Mutational analysis of a minibinder designed against collectin-46-like

The target is collectin-46-like from Saccoglossus kowalevskii, possibly a single domain of the protein.

Target sequence: MTWEDAKAACESFSWKLAEIRSQAQQDAVKAILPAGNNHYWIGVKDVVGDNKNYEYATGGSVIYTDWSSNEPNNYKGTAEDCVELRGDHDYEWNDVPCSNKMAAVCEFK

Starting minibinder sequence: QQYFFFPENPIPTKEEIKRYEKIIKELVKYLPKKRRKEYLKEFEELAKTDPEAAQKVFMEVMNEVLEKHPDLPPLAGINQ

Predicted structure:
């Protein structure tokens, strides 16, 4: 699933991509994920492609982050980037092209 | 807040169906006994014949339980 496909998949079940707003929510998400080198979309996106200004999929500026070391990376190019949790870095945040395919974390609404 | 993860492939594997089975058995405890029996029977039949439909039944049960019990503790740890 691309990021847009993952968003639609969560919405098809009346859920949404996870919008992590605190360390407590980050910890709660990590608690449900299997151990290992797995990757999961969350509902966070770089809307202007500047690697600095991230918004939630439902709108609003992101304040809380849990970026992996050296992330977000300005070298990741000029395209919009989306945010994953990466299992090889304790499910810390990483920015990758929105066209990448991976699993997703949804939250109940 | 409740969280749930979905794999890259939208069609559930047998391993994912086993994960859903473990969780749905806990979820139905929050429903009336008659509905519990009906949902478990429907899920078990679809798990053998139509895994995509079984996933839909699983999510229907999840949503019904969470709507009726908005203060439920995180279910994420039941089978982790």
């Amino acid at each position: 699933m691309t990021w847009e496909d993952a968003k639609a998949a969560c919405e098809s079940f009346s859920w949404k991509l996870a919008e992590i707003r605190s360390q407590a929510q980050q910890d709660a998400v990590k608690a449900i994920l299997p151990a290992g080198n797995n990757h999961y979309w969350i509902g966070v996106k770089d809307v202007v492609g500047d690697n600095k200004n991230y918004e939630y999929a439902t709108g609003g500026s992101v304040i809380y982050t849990d970026w992996s070391s050296n992330e977000p990376n300005n070298y990741k190019g000029t395209a919009e980037d989306c945010v994953e949790l990466r299992g090889d870095h304790d499910y810390e945040w990483n920015d990758v092209p929105c066209s990448n395919k991976m699993a997703a974390v949804c939250e109940f609404k | 807040q409740q969280y749930f993860f979905f794999p890259e492939n939208p069609i559930p594997t047998k391993e994912e169906i086993k994960r859903y089975e473990k969780i749905i058995k806990e979820l139905v405890k929050y429903l009336p006994k008659k509905r519990r029996k009906e949902y478990l029977k429907e899920f078990e039949e679809l798990a053998k014949t139509d895994p995509e439909a079984a996933q839909k039944v699983f999510m229907e049960v999840m949503n019904e339980v969470l709507e009726k019990h908005p203060d439920l503790p995180p279910l994420a740890g039941i089978n982790q």

All structures and binding outcomes described here are computational predictions, and none has been measured.

Trial 1. Gln55Val/Leu66His alters the third helix of the starting design, which serves as the first parent. Binder Gln55 grazes target Phe13, while Leu66 rests against target Trp15 and Phe108. The variant scores far below the parent and cannot be placed reliably on the target. A polar histidine may suit those aromatic neighbors poorly, although the two mutations cannot be separated.

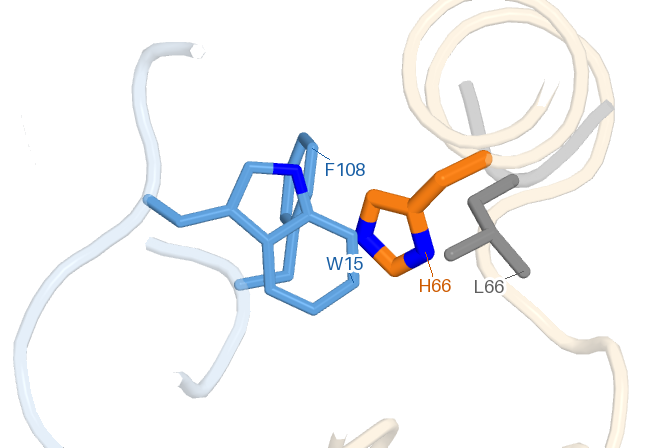
Leu66His beside target Trp15 and Phe108, with the old side chain in gray, the new one in orange and target residues in blue. Each close-up shows one of several predicted models, with close polar atoms joined by dashes; the discussion ignores those that don't recur across predictions.

Trial 2. Glu8Asp shortens a binder loop residue that shares a backbone hydrogen bond with target Met1 and lies against Lys101 and Met102. The score is essentially unchanged, and the parent is retained. Aspartate keeps the charge, touches the same residues and still bonds to the Met1 backbone, so the extra length of glutamate appears dispensable.

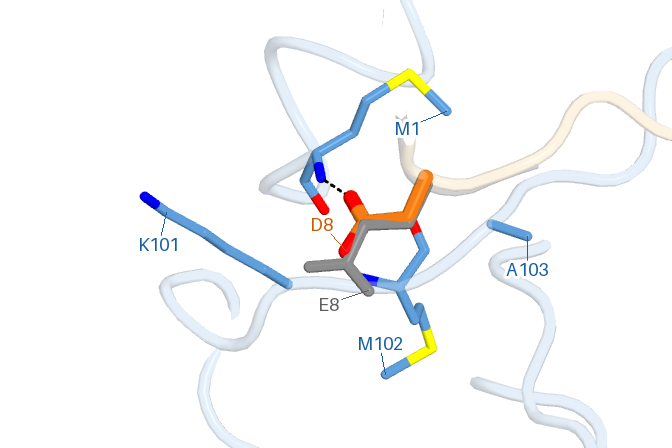
Glu8Asp with target Met1, Lys101, Met102 and Ala103.

Trial 3. Phe6Val removes a ring from the binder's strand, where it contacts target Phe13 and Cys106 while its backbone bonds to Ala104. The variant scores level with the parent and is not adopted. Valine preserves these interactions and also rests against Ala104. A smaller hydrophobic residue that favors strands is apparently sufficient here.

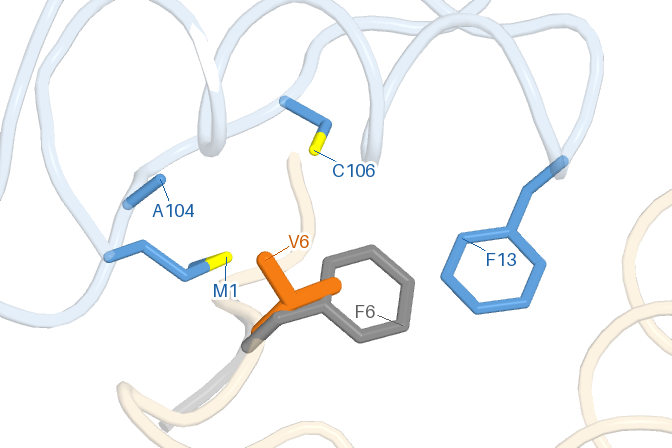
Phe6Val with target Met1, Phe13, Ala104 and Cys106.

Trial 4. Glu8Pro/Asn63Lys replaces both the binder glutamate bonded to target Met1 and a helical asparagine that hydrogen-bonds to target Trp15 and the Phe13 backbone. The pair is computed to be highly unfavorable, and no dependable binding arrangement emerges. Proline lacks a backbone amide hydrogen, and lysine cannot reproduce the short asparagine amide, so either could disrupt the hydrogen bonding.

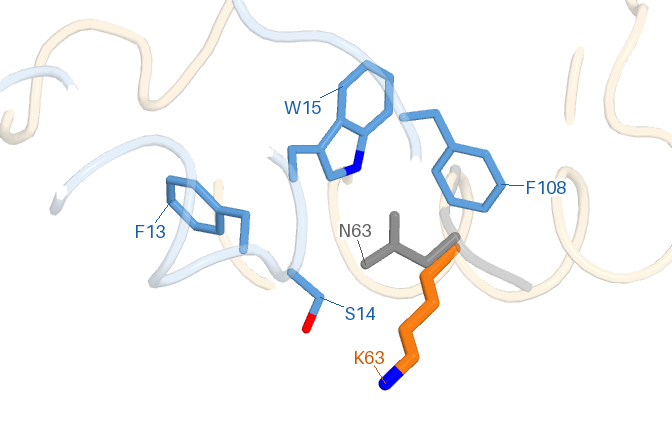
Asn63Lys, laid onto the parent's pose, with target Phe13, Ser14, Trp15 and Phe108.

Trial 5. Leu75Ile/Gly77Ile changes the binder's C-terminal loop, where neither original residue makes lasting contact with the target. The modelled interface improves, and this variant becomes the parent. Ile75 remains unengaged, but Ile77 now lies against target Ala31 and Ile32. Covering this hydrophobic helix surface is a plausible source of the gain, though neither mutation is tested alone.

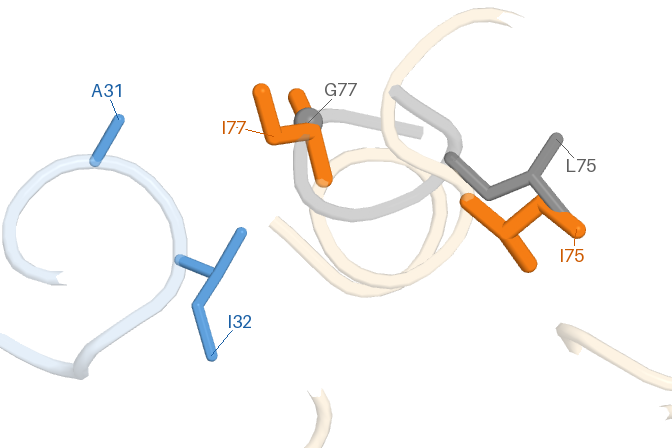
Gly77Ile and Leu75Ile with target Ala31 and Ile32.

Trial 6. Leu66Phe enlarges the binder side chain that meets target Trp15 and Phe108. The result is a much poorer predicted binder. Phe66 retains Phe108 but loses Trp15. Other binder residues make new contacts with both rings, while Gln55 leaves target Phe13 and both Ile77 and Gln80 lose interactions with target Ile32. The rigid ring probably fits less well than leucine and shifts the surrounding interface.

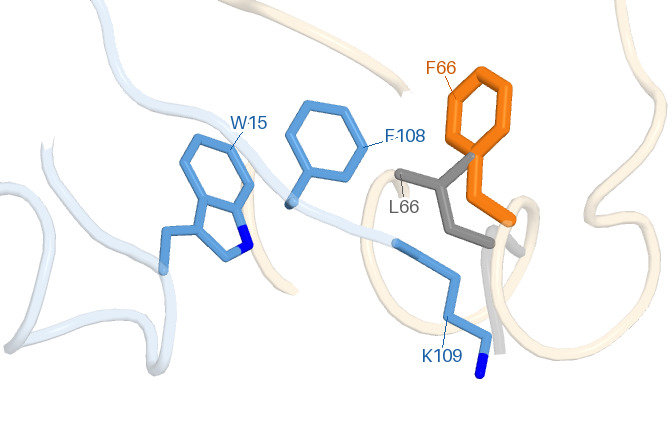
Leu66Phe with target Trp15, Phe108 and Lys109.

Trial 7. Gln1Thr/Leu66Glu again replaces the binder leucine, together with the N-terminal glutamine, which touches target Glu107 and bonds to the Phe108 backbone. The variant is far inferior by the score, and its placement on the target is uncertain. Burying a carboxylate against target Trp15 and Phe108 would be costly, but the shorter residue at position 1 may also contribute.

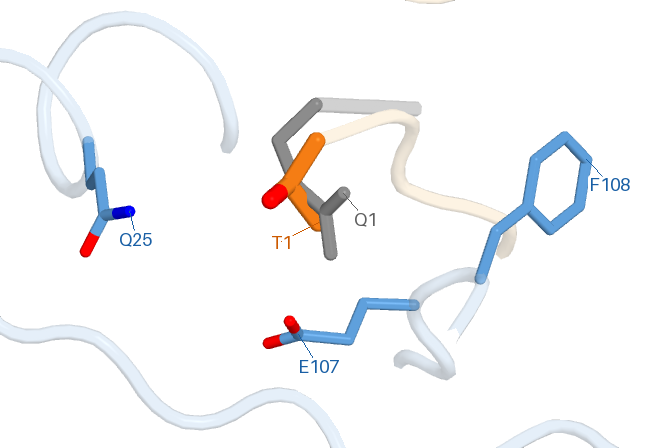
Gln1Thr with target Gln25, Glu107 and Phe108.

Trial 8. Phe5Ile substitutes a binder strand residue whose ring spans target Ile32, Leu33, Pro34 and Tyr40. The variant scores below the parent. Isoleucine keeps the other partners but no longer reaches Pro34, and nearby contacts rearrange, with binder Phe6 leaving target Cys106 and meeting Met1 and Ala9. Hydrophobicity alone seems insufficient, as this patch appears to favor the breadth of phenylalanine.

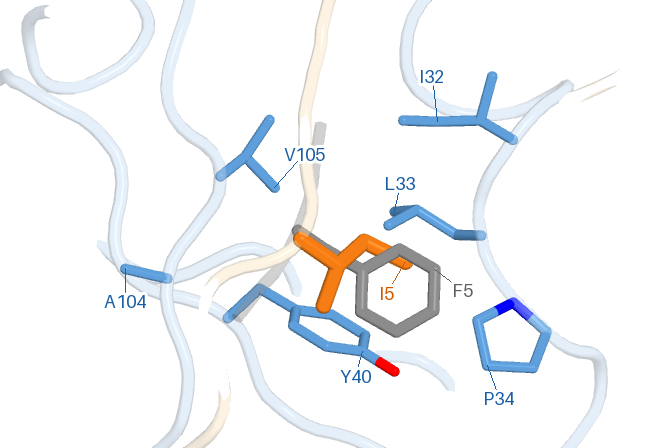
Phe5Ile with target Ile32, Leu33, Pro34 and Tyr40.

Trial 9. Tyr3Leu/Phe5Ile combines the preceding mutation with replacement of binder Tyr3, which lies among target Ala18, Ala28, Val29, Ile32, Val105 and Glu107. The modelled interface deteriorates relative to the parent. Leu3 retains only Val29, Ile32 and Glu107, and Ile5 again misses Pro34. Leucine seems to fill the tyrosine's site incompletely, but Phe5Ile is unfavorable by itself, so the cost of Tyr3Leu is unclear.

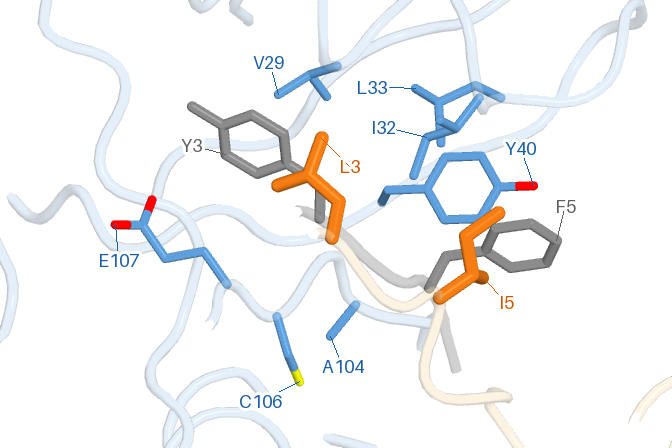
Tyr3Leu and Phe5Ile with target Val29, Ile32, Leu33, Tyr40 and Glu107.

Trial 10. Gln2Ser/Phe5Ile pairs the same isoleucine with a change at binder Gln2, whose backbone bonds to that of target Phe108. This combination scores far below the parent. Ser2 preserves the bond and also touches Phe108, while Ile5 meets target Val105 but lacks Pro34. Elsewhere, binder Tyr3 loses target Ala28 and binder Leu66 loses target Trp15. The drop exceeds that of Phe5Ile alone, suggesting an added cost from serine that its own contacts do not explain.

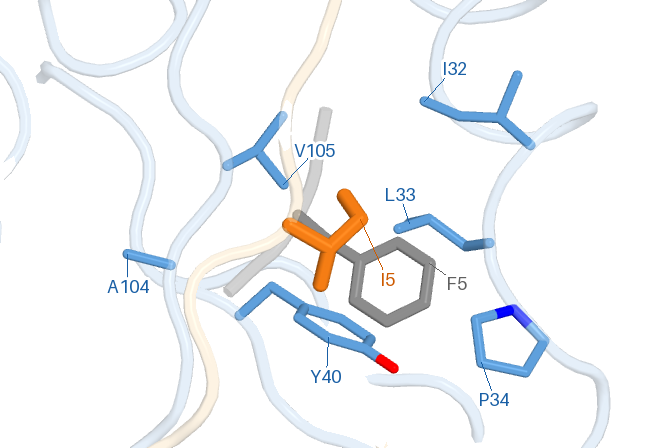
Phe5Ile with target Ile32, Leu33, Pro34, Tyr40 and Val105.

Trial 11. Met62Thr places a smaller, more polar residue in the binder's third helix, where methionine leans against target Trp15. The variant is superior by the score and becomes the parent. Thr62 only brushes Trp15, and binder Gln80 loses its interactions with target Ile32, so the contacts do not account for the gain. Relief of crowding near the tryptophan is one possibility.

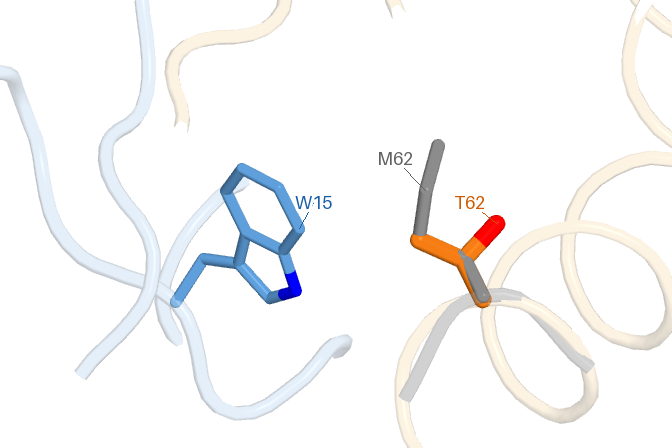
Met62Thr beside target Trp15.

Trial 12. Phe5Val/Gln55Asn shortens the binder residue covering target Ile32, Leu33, Pro34 and Tyr40, and also the one touching target Phe13. The change is computed to be strongly unfavorable. Val5 reaches only Tyr40, Asn55 has no persistent partner, and binder Glu8 loses its backbone bond to target Met1. Reduced coverage at position 5 would agree with the isoleucine result, although Gln55Asn may share responsibility.

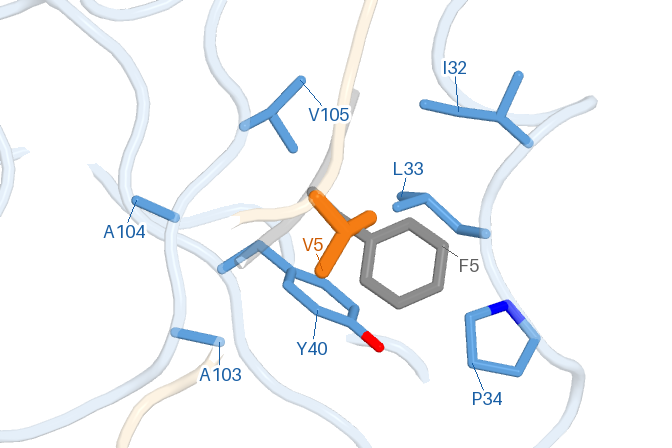
Phe5Val with target Ile32, Leu33, Pro34 and Tyr40.

Trial 13. Phe5His exchanges the binder's phenyl ring over target Ile32, Leu33, Pro34 and Tyr40 for an imidazole. The modelled interface deteriorates sharply. The binder adopts a different pose, in which His5 holds no consistent contact with the target. Taken with the aliphatic substitutions, this suggests that the site needs a side chain that is both large and nonpolar.

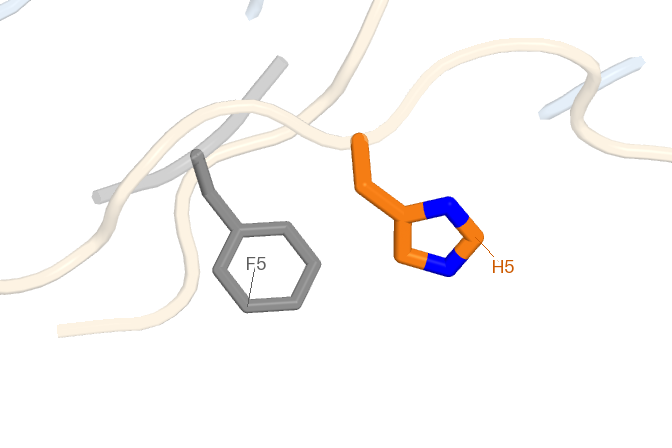
Phe5His, with the parent binder laid onto the new pose and no target residue near enough to be drawn.

Trial 14. Tyr3Val trims the binder side chain that extends across target Ala18, Ala28, Val29, Ile32, Val105 and Glu107. The variant is a far poorer predicted binder. All of that packing disappears. Val3 forms a backbone bond with target Phe108, while binder Gln1 and Gln2 lose theirs and Phe5 leaves target Ile32. The strand appears to slip, implying that the tyrosine's bulk helps hold it in register.

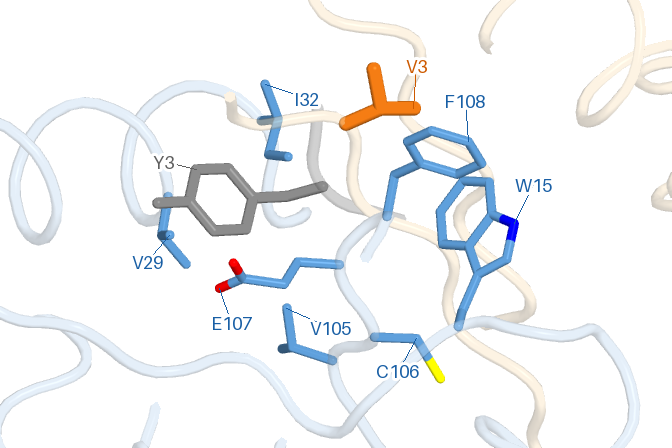
Tyr3Val with target Val29, Ile32, Val105, Glu107 and Phe108.

Trial 15. Phe4Gln/Leu66Met changes two binder residues that flank target Trp15. Phe4 also pairs through its backbone with target Cys106, and Leu66 also touches target Phe108. The variant is markedly inferior by the score and yields no trustworthy model of the complex. Polar glutamine and flexible methionine may each weaken the enclosure of Trp15, but their effects are not resolved.

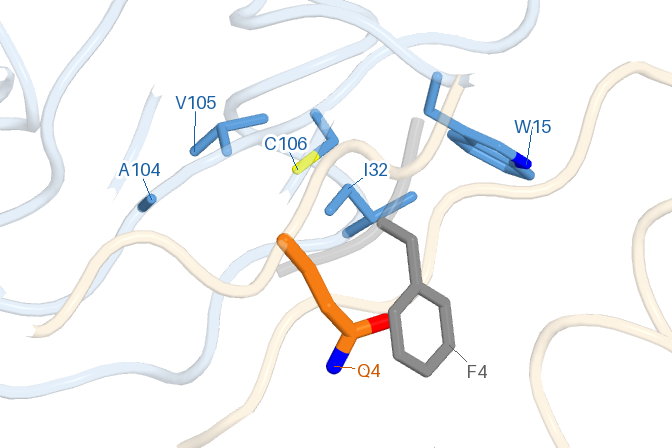
Phe4Gln, laid onto the parent's pose, with target Trp15, Ile32, Ala104, Val105 and Cys106.

Trial 16. Phe5His/Glu38Lys combines histidine at the binder position facing target Ile32, Leu33, Pro34 and Tyr40 with a charge reversal at Glu38, a second-helix residue with no regular target partner. The variant scores far below the parent. The pose again changes, and neither new residue engages the target consistently. Phe5His alone behaves similarly, so the lysine offers no evident rescue.

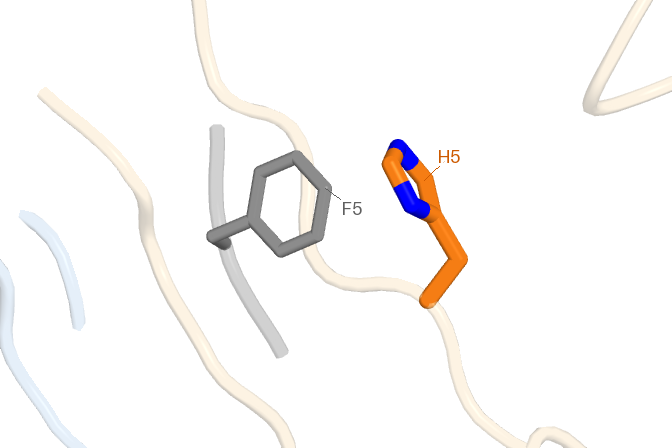
Phe5His in the double mutant, with the parent binder laid onto the new pose and no target residue within drawing range.

The best design is that of trial 11, which carries Met62Thr/Leu75Ile/Gly77Ile. It scores far above the starting design, and its interface is predicted with confidence.

Final minibinder sequence: QQYFFFPENPIPTKEEIKRYEKIIKELVKYLPKKRRKEYLKEFEELAKTDPEAAQKVFMEVTNEVLEKHPDLPPIAIINQ

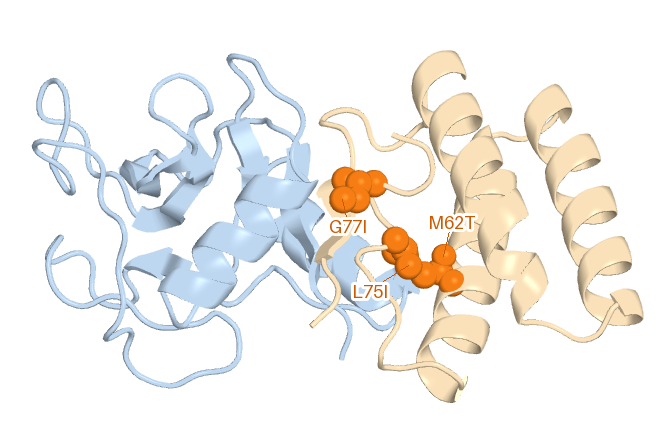
The final complex, with the target in pale blue, the binder in pale orange and side chains that differ from the start as orange spheres.

The predictions favor a binder strand that pairs with the target backbone at Ala104, Cys106 and Phe108, anchored by large aromatic side chains. Binder Tyr3 fills the site around target Val29, Ile32 and Val105, and Phe5 covers the patch from Ile32 to Pro34 along with Tyr40. Smaller residues at these positions, or histidine at position 5, are best avoided. Binder position 6 tolerates valine, and position 8 accepts either acidic residue.

Around target Phe13, Trp15 and Phe108, the favored design keeps hydrophobic Phe4, Met59 and Leu66 and the hydrogen-bonding Asn63. Every variant that replaces Leu66 scores far lower, although only phenylalanine is tested alone, and the evidence for Phe4 and Asn63 comes from double mutants. Threonine is preferred to methionine at binder position 62, and the isoleucine pair at 75 and 77 is favored, probably because Ile77 adds nonpolar cover over target Ile32.